The target is a bacterial phosphoribosyltransferase family protein.

Target sequence: MYLNGVEPGDRVVIVDDLISTGGTLIGLVEAVRRAGAHVEQIVCVAEKADYAGVERVRDATGLDVTTLVRVSVAGDMSRVLDVNY

Starting minibinder sequence: SNPTIILRNFEKPIKEIMGLEGLSDEEVAEKLKELLKDEEFKKKTIKERVEELKKKYPKIEEKDIEKFVKKFFELVLEIFKAIEKGKIRPVFL

Backbone model:
């Protein structure tokens, strides 16, 4: 699958609203790499901490995911667990 | 070459967190330009958004909301500035 606008040799930053299991991000990283480009950074606004998606992306791609906030959806709340820099 | 930034599902959090719901794309761009140029307006806007989000999420400590809103504004404004200056090429998903 070609990402329109991504070319071989491009340096790519990915910004997404939310990471849960990480499957979509893993697929997106693979698509960027298949186009011959390099992913330099992944930033997500929020992380659903219960799903271990950051770990899964690291394991599958070797890339860290920077998140601005971690939230819990377990139980009866969405709450900020941590604010990252 | 200029880096490429892939922006996935990013419009909704911009509008909700920065208080821009209901604005046209042109109105959003003008607001972002004003926030980039006027530090006192940015500080005032951030304070207003922190107060509104505290009402919406009363179980979250104000200091955590403030840190998040400040970092979110910083992220969005740096991306917008880079796009406006042609320093980064956006791909919207």
């Amino acid at each position: 699958m070609y990402l329109n606008g991504v070319e071989p040799g491009d340096r790519v930053v990915i910004v997404d609203d939310l990471i849960s299991t990480g499957g979509t991000l893993i697929g997106l990283v693979e698509a960027v790499r298949r186009a011959g480009a390099h992913v330099e950074q992944i930033v997500c606004v929020a992380e659903k901490a219960d799903y271990a998606g950051v770990e899964r992306v690291r394991d599958a791609t070797g890339l860290d995911v920077t998140t601005l906030v971690r939230v819990s959806v377990a139980g009866d709340m969405s709450r900020v667990l941590d604010v990252n820099y | 070459s200029n880096p490429t930034i892939i922006l996935r599902n990013f419009e909704k959090p911009i509008k909700e967190i920065m208080g821009l719901e209901g604005l046209s794309d042109e109105e959003v761009a003008e607001k972002l330009k004003e926030l980039l140029k006027d530090e006192e307006f940015k500080k005032k806007t951030i304070k207003e958004r922190v107060e509104e989000l505290k009402k919406k999420y009363p179980k979250i400590e104000e200091k955590d909301i403030e840190k998040f809103v400040k970092k979110f504004f910083e992220l969005v404004l740096e991306i917008f500035k880079a796009i406006e200056k042609g320093k980064i090429r956006p791909v919207f998903l």

Nothing here is measured in a lab: the structures are predicted, and each effect is judged from the computed interface.

## Round 1: L7I

The binder's first strand takes L7I, and the predicted effect is negative. L7 rests against target V15, whereas isoleucine only grazes it, and a new contact between binder F10 and target D16 does not compensate. The two side chains are equal in size, so shape probably matters: isoleucine branches closer to the backbone and may put less bulk where V15 lies. L7 stays.

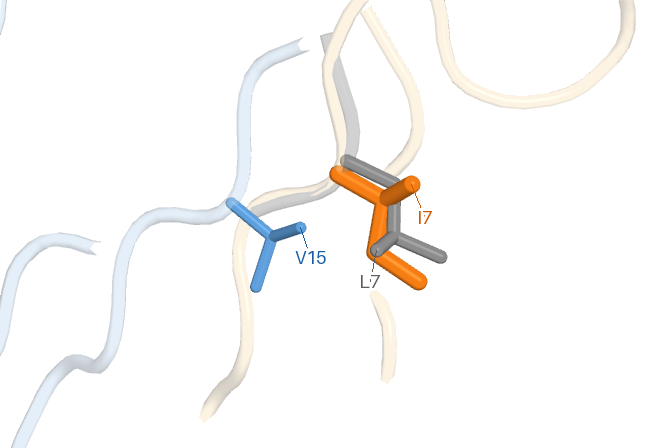
L7I beside target V15, with the old side chain in gray, the new one in orange and the target in blue. Each close-up shows one of several predicted models, with close polar atoms joined by dashes; the text goes by what most predictions agree on, which may be fewer bonds.

## Round 2: T4D

T4D, in the same strand, is expected to reduce affinity sharply. T4 makes backbone hydrogen bonds with target R11 and V13, pairing the two strands, but with aspartate the binder cannot be placed reliably. Aspartate is a poor strand former, and its charge may also be repelled by nearby target D10. The starting design remains the running best.

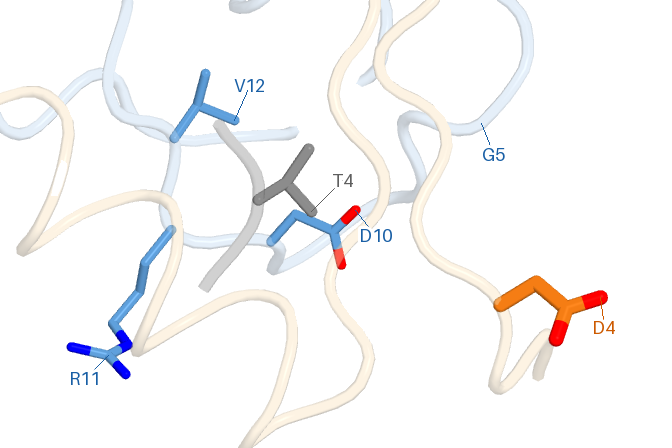
T4D laid onto the earlier design's pose, with target G5, D10, R11 and V12.

## Round 3: P3A

With P3A, near the beginning of that strand, the predicted effect is strongly positive. Alanine gives up most of the proline's packing against target R11, but binder N2 gains a backbone hydrogen bond to that residue. Proline's ring restricts the backbone, so removing it plausibly lets the strand pairing extend toward the binder's N terminus. P3A is carried forward.

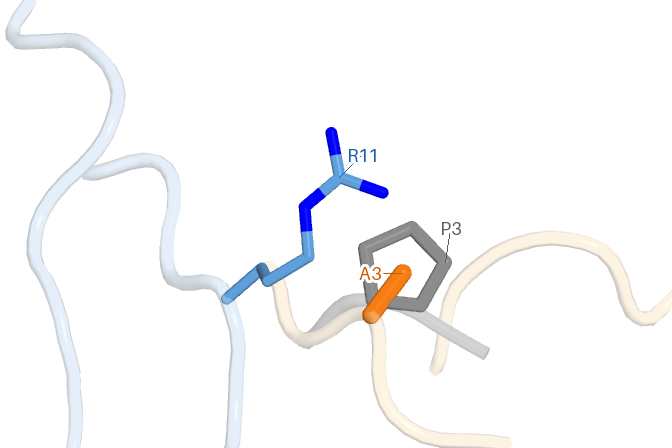
P3A next to target R11.

## Round 4: N2L

One residue earlier, N2L has a large negative predicted effect. N2 supplies the new backbone bond to target R11, and the leucine variant has no dependable docked position. Leucine could make the same bond in principle, so the contacts do not explain the loss, though this end of the strand may prefer a polar side chain. N2 is retained.

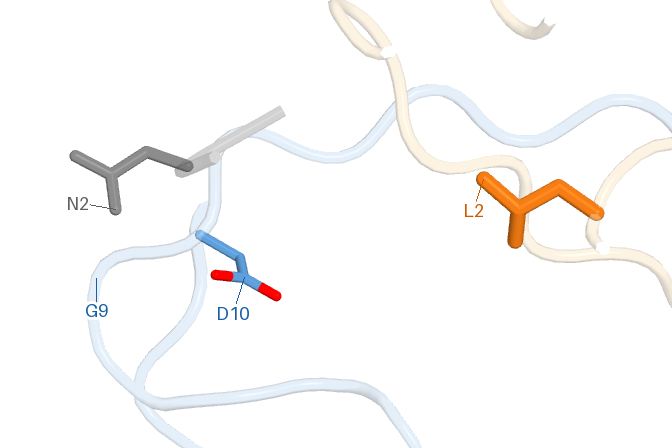
N2L superimposed on the earlier design's pose, near target G9 and D10.

## Round 5: A3P, T4K and Y57H

A3P and T4K in the first strand, together with Y57H in a loop, are expected to reduce affinity greatly. In the running best, T4 hydrogen bonds to target D10 and pairs with target R11 and V13, while binder Y57 has no lasting contact. The variant's placement is uncertain. Given round 3, the returning proline is the natural suspect, but the three substitutions are not separated here. The set is dropped.

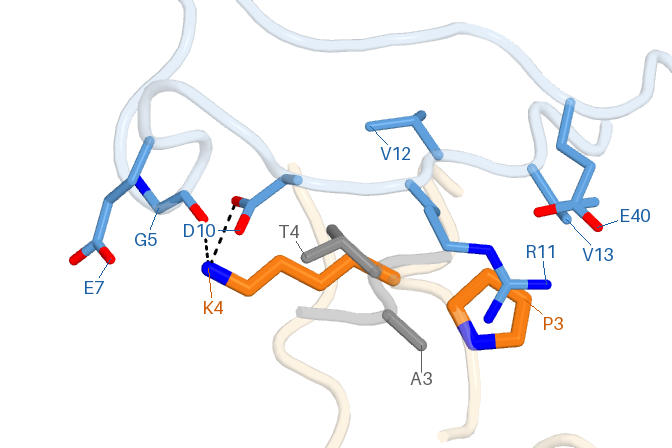
T4K and A3P among target residues including E7, D10, R11 and V13.

## Round 6: T4K, I5V and F41L

T4K now comes with its strand neighbor I5V and with F41L in the third helix, and the combination is expected to enhance affinity. K4 keeps the backbone pairing, lies against target D10 and forms a salt bridge with it, and hydrogen bonds to the backbone of target G5. Binder R89 gives up those same two polar interactions, while binder L93 gains contact with target L3.

V5 still touches target V13 but loses the isoleucine's contact with target V15, and binder position 41 has no steady contact before or after. Lysine's fit to the acidic loop is an attractive explanation, although the gain belongs to the whole set. All three substitutions join the running best.

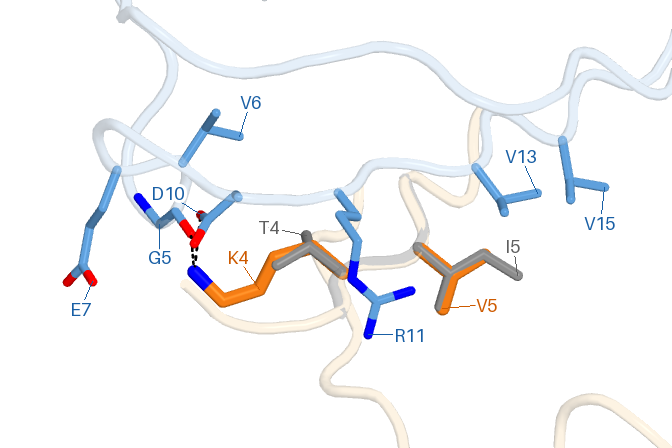
T4K and I5V with target residues including G5, D10, V13 and V15.

## Round 7: K67Y, F68S and K71V

The fourth helix takes K67Y, F68S and K71V, with a strongly negative predicted effect. Beforehand, binder F68 nestles among target V45, L68, V69 and V83, while the two lysines lie against target V83 and Y85. Afterwards, no trustworthy arrangement emerges. A small polar serine would cover that hydrophobic patch poorly, though either lysine replacement could contribute too. None is kept.

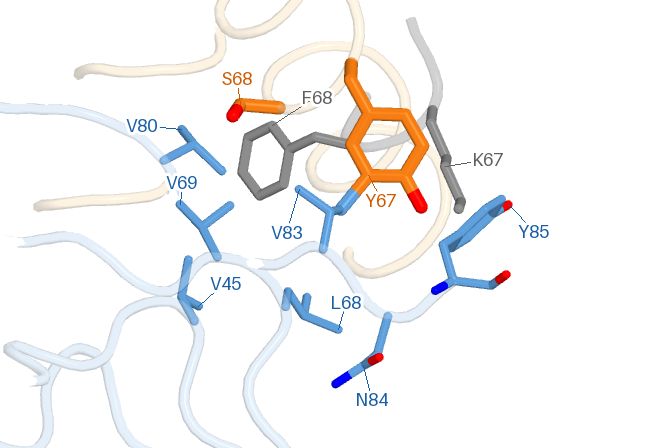
F68S and K67Y facing target residues including V45, L68, V69, V83 and Y85.

## Round 8: P13V

In the first helix, P13V is expected to reduce affinity. Valine preserves the proline's contact with target D17 and adds one with target V45, while binder F68 loses touch with target V83. The local contacts offer no clear reason for the decline. Proline often suits the beginning of a helix and may help set its position here. P13 stays.

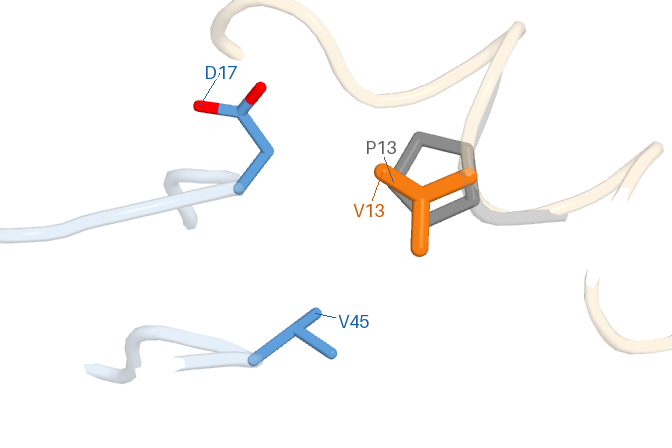
P13V alongside target D17 and V45.

## Round 9: K4M

Back on the first strand, the predicted effect of K4M is negative. Methionine keeps the backbone pairing and settles against target V6 and V12, but lacks the lysine's bonds to target D10 and G5, which binder R89 takes up again. The binder's second strand also loses its contacts from V91 to target G5 and from L93 to target L3. This single substitution suggests that lysine's charged tip is worth more here than extra hydrophobic packing, and K4 remains.

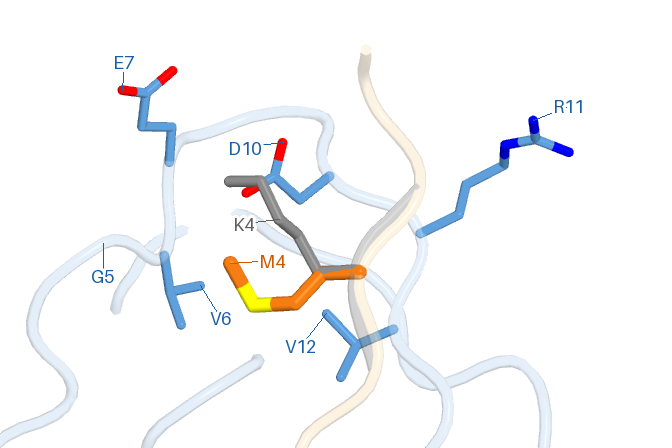
K4M surrounded by target G5, V6, E7, D10, R11 and V12.

## Round 10: I6Y

A steep reduction in affinity is expected from I6Y, in the middle of the first strand. Isoleucine fits against target V12, I14 and L28. Tyrosine keeps the backbone bonds and the contact with target I14, but trades the other two partners for target L3 and V6. Binder V91 and L93 also let go of target G5 and L3, respectively. The ring seems too large for the isoleucine's niche and may crowd the second strand, so I6 is retained.

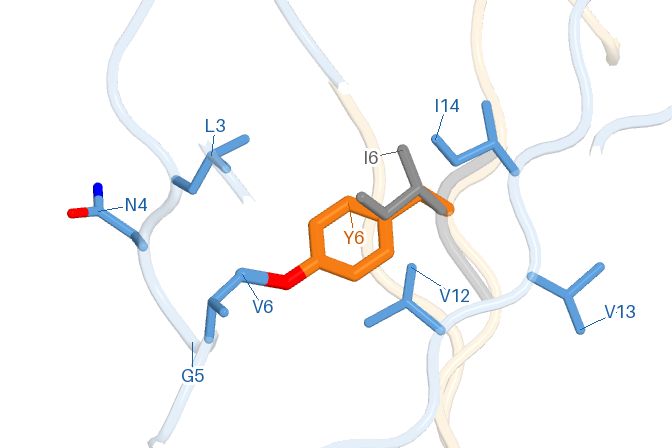
I6Y amid target residues including L3, V6, V12 and I14.

## Round 11: N2S

N2S is expected to leave affinity essentially unchanged. Serine makes the same backbone bond to target R11 as asparagine, which, set against the leucine result, suggests that small polar residues suit this position. Elsewhere, binder K59 picks up target S78, and binder F68 loses target V83, so losing that contact need not be costly in itself. The running best keeps N2.

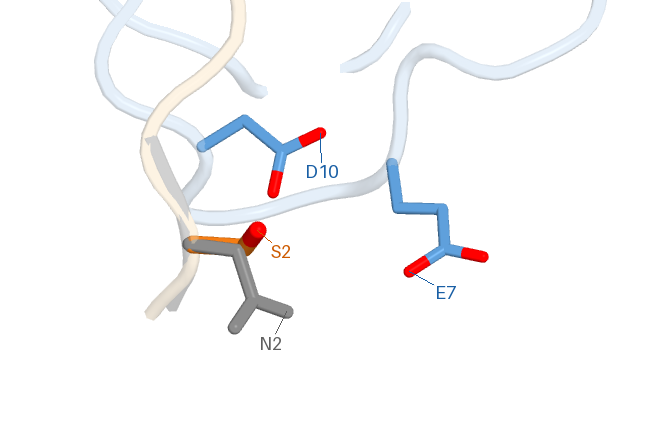
N2S near target E7 and D10.

## Round 12: K4R

For K4R, the predicted effect is negative. Arginine reproduces the lysine's interactions with target G5 and D10 and even adds a salt bridge to target E7. As with methionine, however, binder V91 parts from target G5 and binder L93 from target L3. Positive charge alone is apparently not enough, and lysine may be better at reaching the loop while leaving room for the second strand. K4 stays.

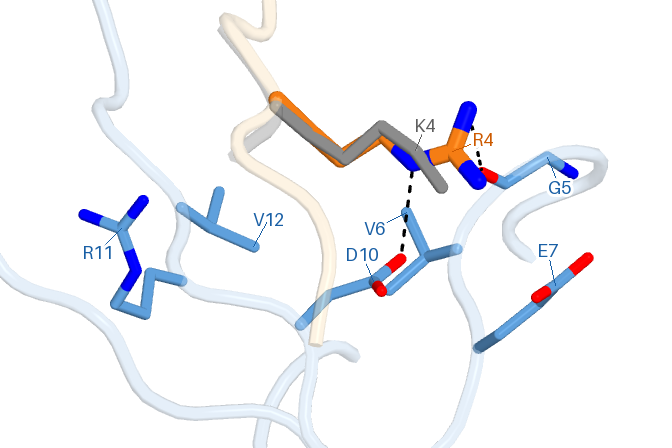
K4R with target G5, V6, E7, D10, R11 and V12.

## Round 13: K71R, F80K and V91E

Combining K71R and F80K in the fourth helix with V91E in the second strand is expected to reduce affinity severely. In the running best, K71 leans on target Y85 and V91 on target G5, while binder F80 has no regular partner on the target. The variant cannot be docked with any certainty. Putting charges at two hydrophobic positions could disturb the binder's fold as well as its interface, but no single substitution can be blamed. All are discarded.

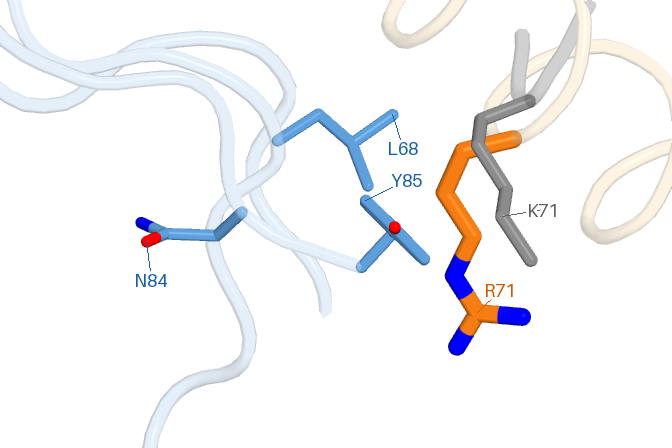
K71R beside target L68, N84 and Y85.

## Round 14: N2Y, I6F and K67M

N2Y and I6F in the first strand arrive with K67M in the fourth helix, and the predicted effect is heavily negative. The original residues pair with target R11, fill the niche by target V12, I14 and L28, and touch target V83, respectively. The new complex is too uncertain for its contacts to be read. Bulky replacements at binder positions 2 and 6 echo rounds 4 and 10, so several penalties may be adding up. The running best stands.

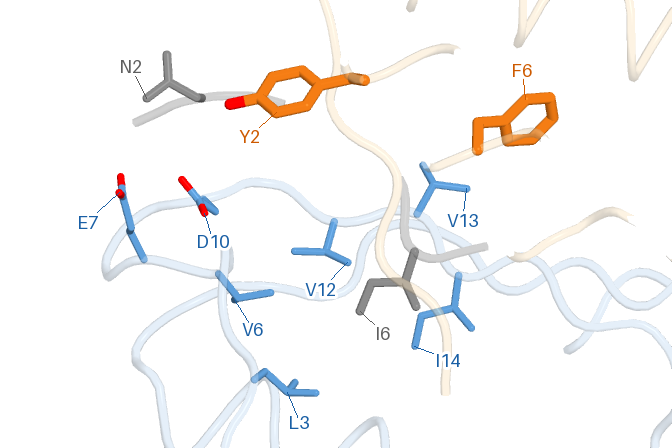
I6F and N2Y overlaid on the earlier design's pose, with target residues including E7, D10, V12 and I14.

## Round 15: L75R

On its own, L75R in the fourth helix is expected to reduce affinity drastically. Leucine meets target V43, and with arginine the prediction settles on no convincing complex. The likely problem is that a long, charged side chain would have to shed water to lie against a nonpolar surface. L75 is kept.

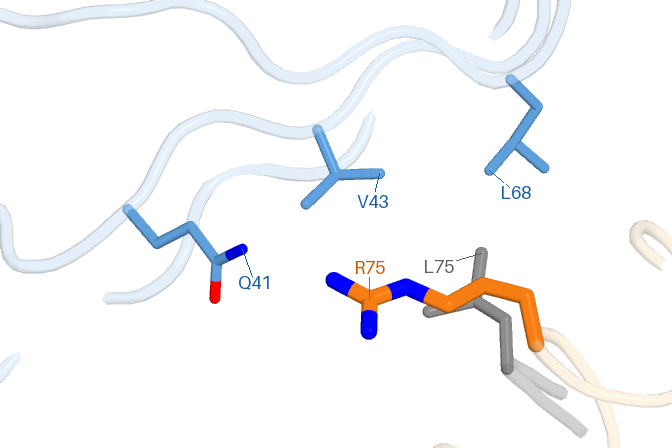
L75R facing target Q41, V43 and L68.

## Round 16: V5M, R8L and I79F

The predicted effect of V5M and R8L in the first strand, plus I79F in the fourth helix, is strongly negative. R8 pairs through its backbone with target V15 and D17, forms a salt bridge with target D16 and touches target T24. Leucine lies against target D16 and L28 and keeps the V15 pairing, but loses the salt bridge, the D17 bond and the T24 contact.

Meanwhile, binder position 5 switches from target V13 to V15, which binder F79 also engages more fully than isoleucine does. Lost polar anchoring and crowding around that valine are both plausible causes. The set is not carried forward.

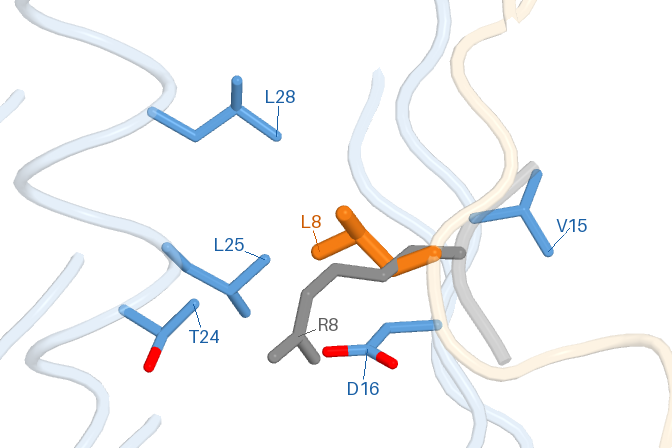
R8L among target V15, D16, T24, L25 and L28.

## Round 17: S1R, F10H and K71M

S1R at the N terminus, F10H in the first helix and K71M in the fourth are together expected to reduce affinity by a wide margin. Before the change, S1 touches target G9, F10 covers target V15 and V45, and K71 meets target Y85. The variant's binding mode is unresolved. A more polar histidine would probably suit the two valines less well, but its share of the loss is unknown. None of the three is adopted.

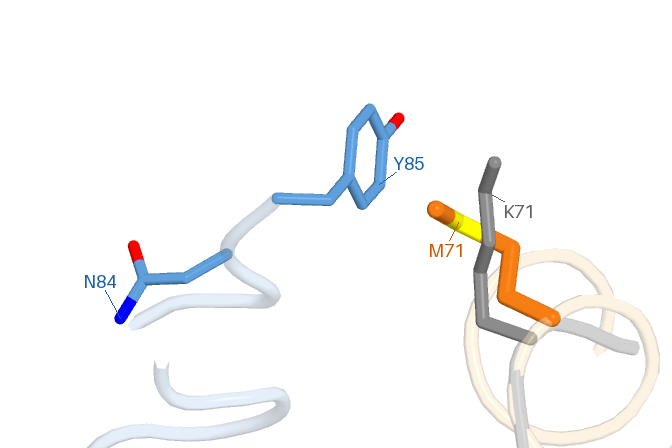
K71M placed on the earlier design's pose, beside target N84 and Y85.

## Round 18: L7F, N9G and K15R

L7F in the first strand, N9G in the following loop and K15R in the first helix give a large negative predicted effect. F7 still contacts target V15, binder G9 loses most of the asparagine's contact with target D17, and binder position 15 has no stable contact either way. Binder L93 also slips off target L3. These modest shifts do not account for so large a drop, though a bulkier ring or a more flexible turn might. The running best is unchanged.

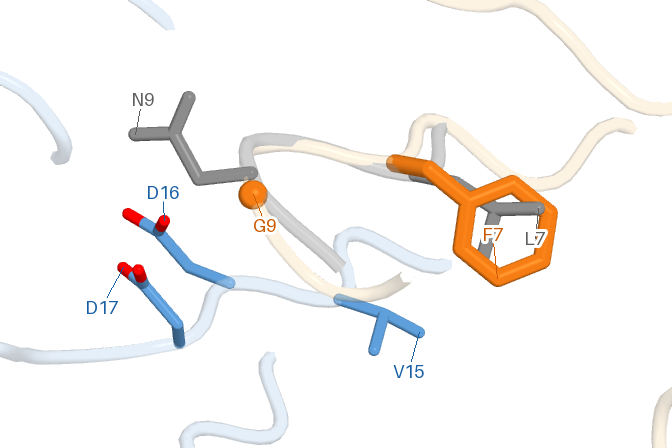
L7F and N9G along target V15, D16 and D17.

## Round 19: K67L

K67L, in the fourth helix, is expected to reduce affinity greatly. Leucine keeps the lysine's contact with target V83 and adds target Y85, while binder F68 loses V83. That same loss accompanies the neutral N2S, so the contacts leave this result unexplained. Lysine's charge or flexibility may matter, and K67 stays.

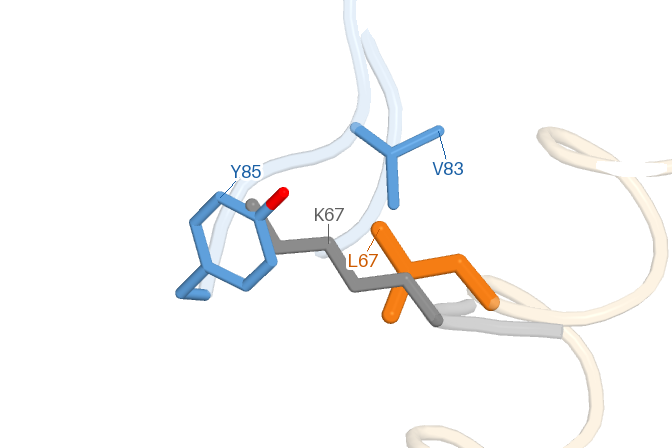
K67L next to target V83 and Y85.

## The final design and what the target wants

The overall best is the design from round 6, which carries P3A, T4K, I5V and F41L. Its modelled interface is confident, and its predicted affinity is greatly enhanced over the start.

Final sequence: SNAKVILRNFEKPIKEIMGLEGLSDEEVAEKLKELLKDEELKKKTIKERVEELKKKYPKIEEKDIEKFVKKFFELVLEIFKAIEKGKIRPVFL

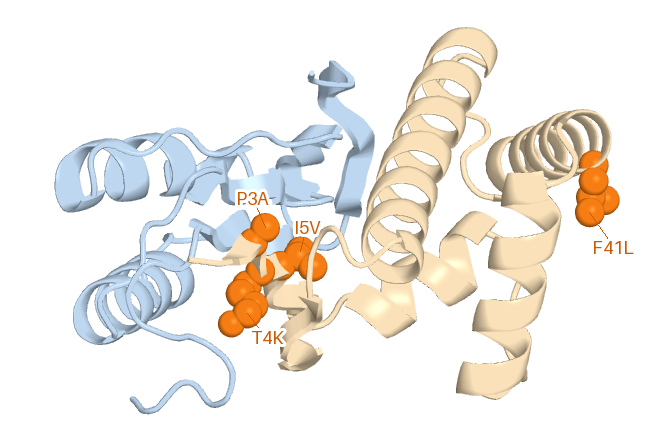
The whole final complex, with the target in pale blue, the binder in pale orange and the side chains that differ from the start as orange spheres.

The predictions favor a binder whose residues 2 to 8 pair as a strand with the target from R11 to D17. Along that binder strand, they favor a small polar residue at 2, alanine over proline at 3, and lysine at 4 to reach target D10 and G5. Methionine and arginine do less well at 4, and aspartate is strongly disfavored. Isoleucine at 6 and leucine at 7 suit the target's aliphatic surface. Arginine at 8 complements target D16, although it is never tested alone.

Beside the strand, binder F10, F68, F72 and L75 cover a hydrophobic face that includes target V15, V43, V45, L68 and V69, with the most direct evidence supporting a nonpolar residue at 75. Around the edges, the predictions favor keeping binder P13 and K67, and perhaps leaving room for binder V91 and L93 to meet the target loop at L3 and G5. They argue against aromatic bulk at binder position 6 and against polar or charged groups on the hydrophobic face. Nor do they reward an added contact for its own sake, since several variants gain one and are still expected to bind more weakly.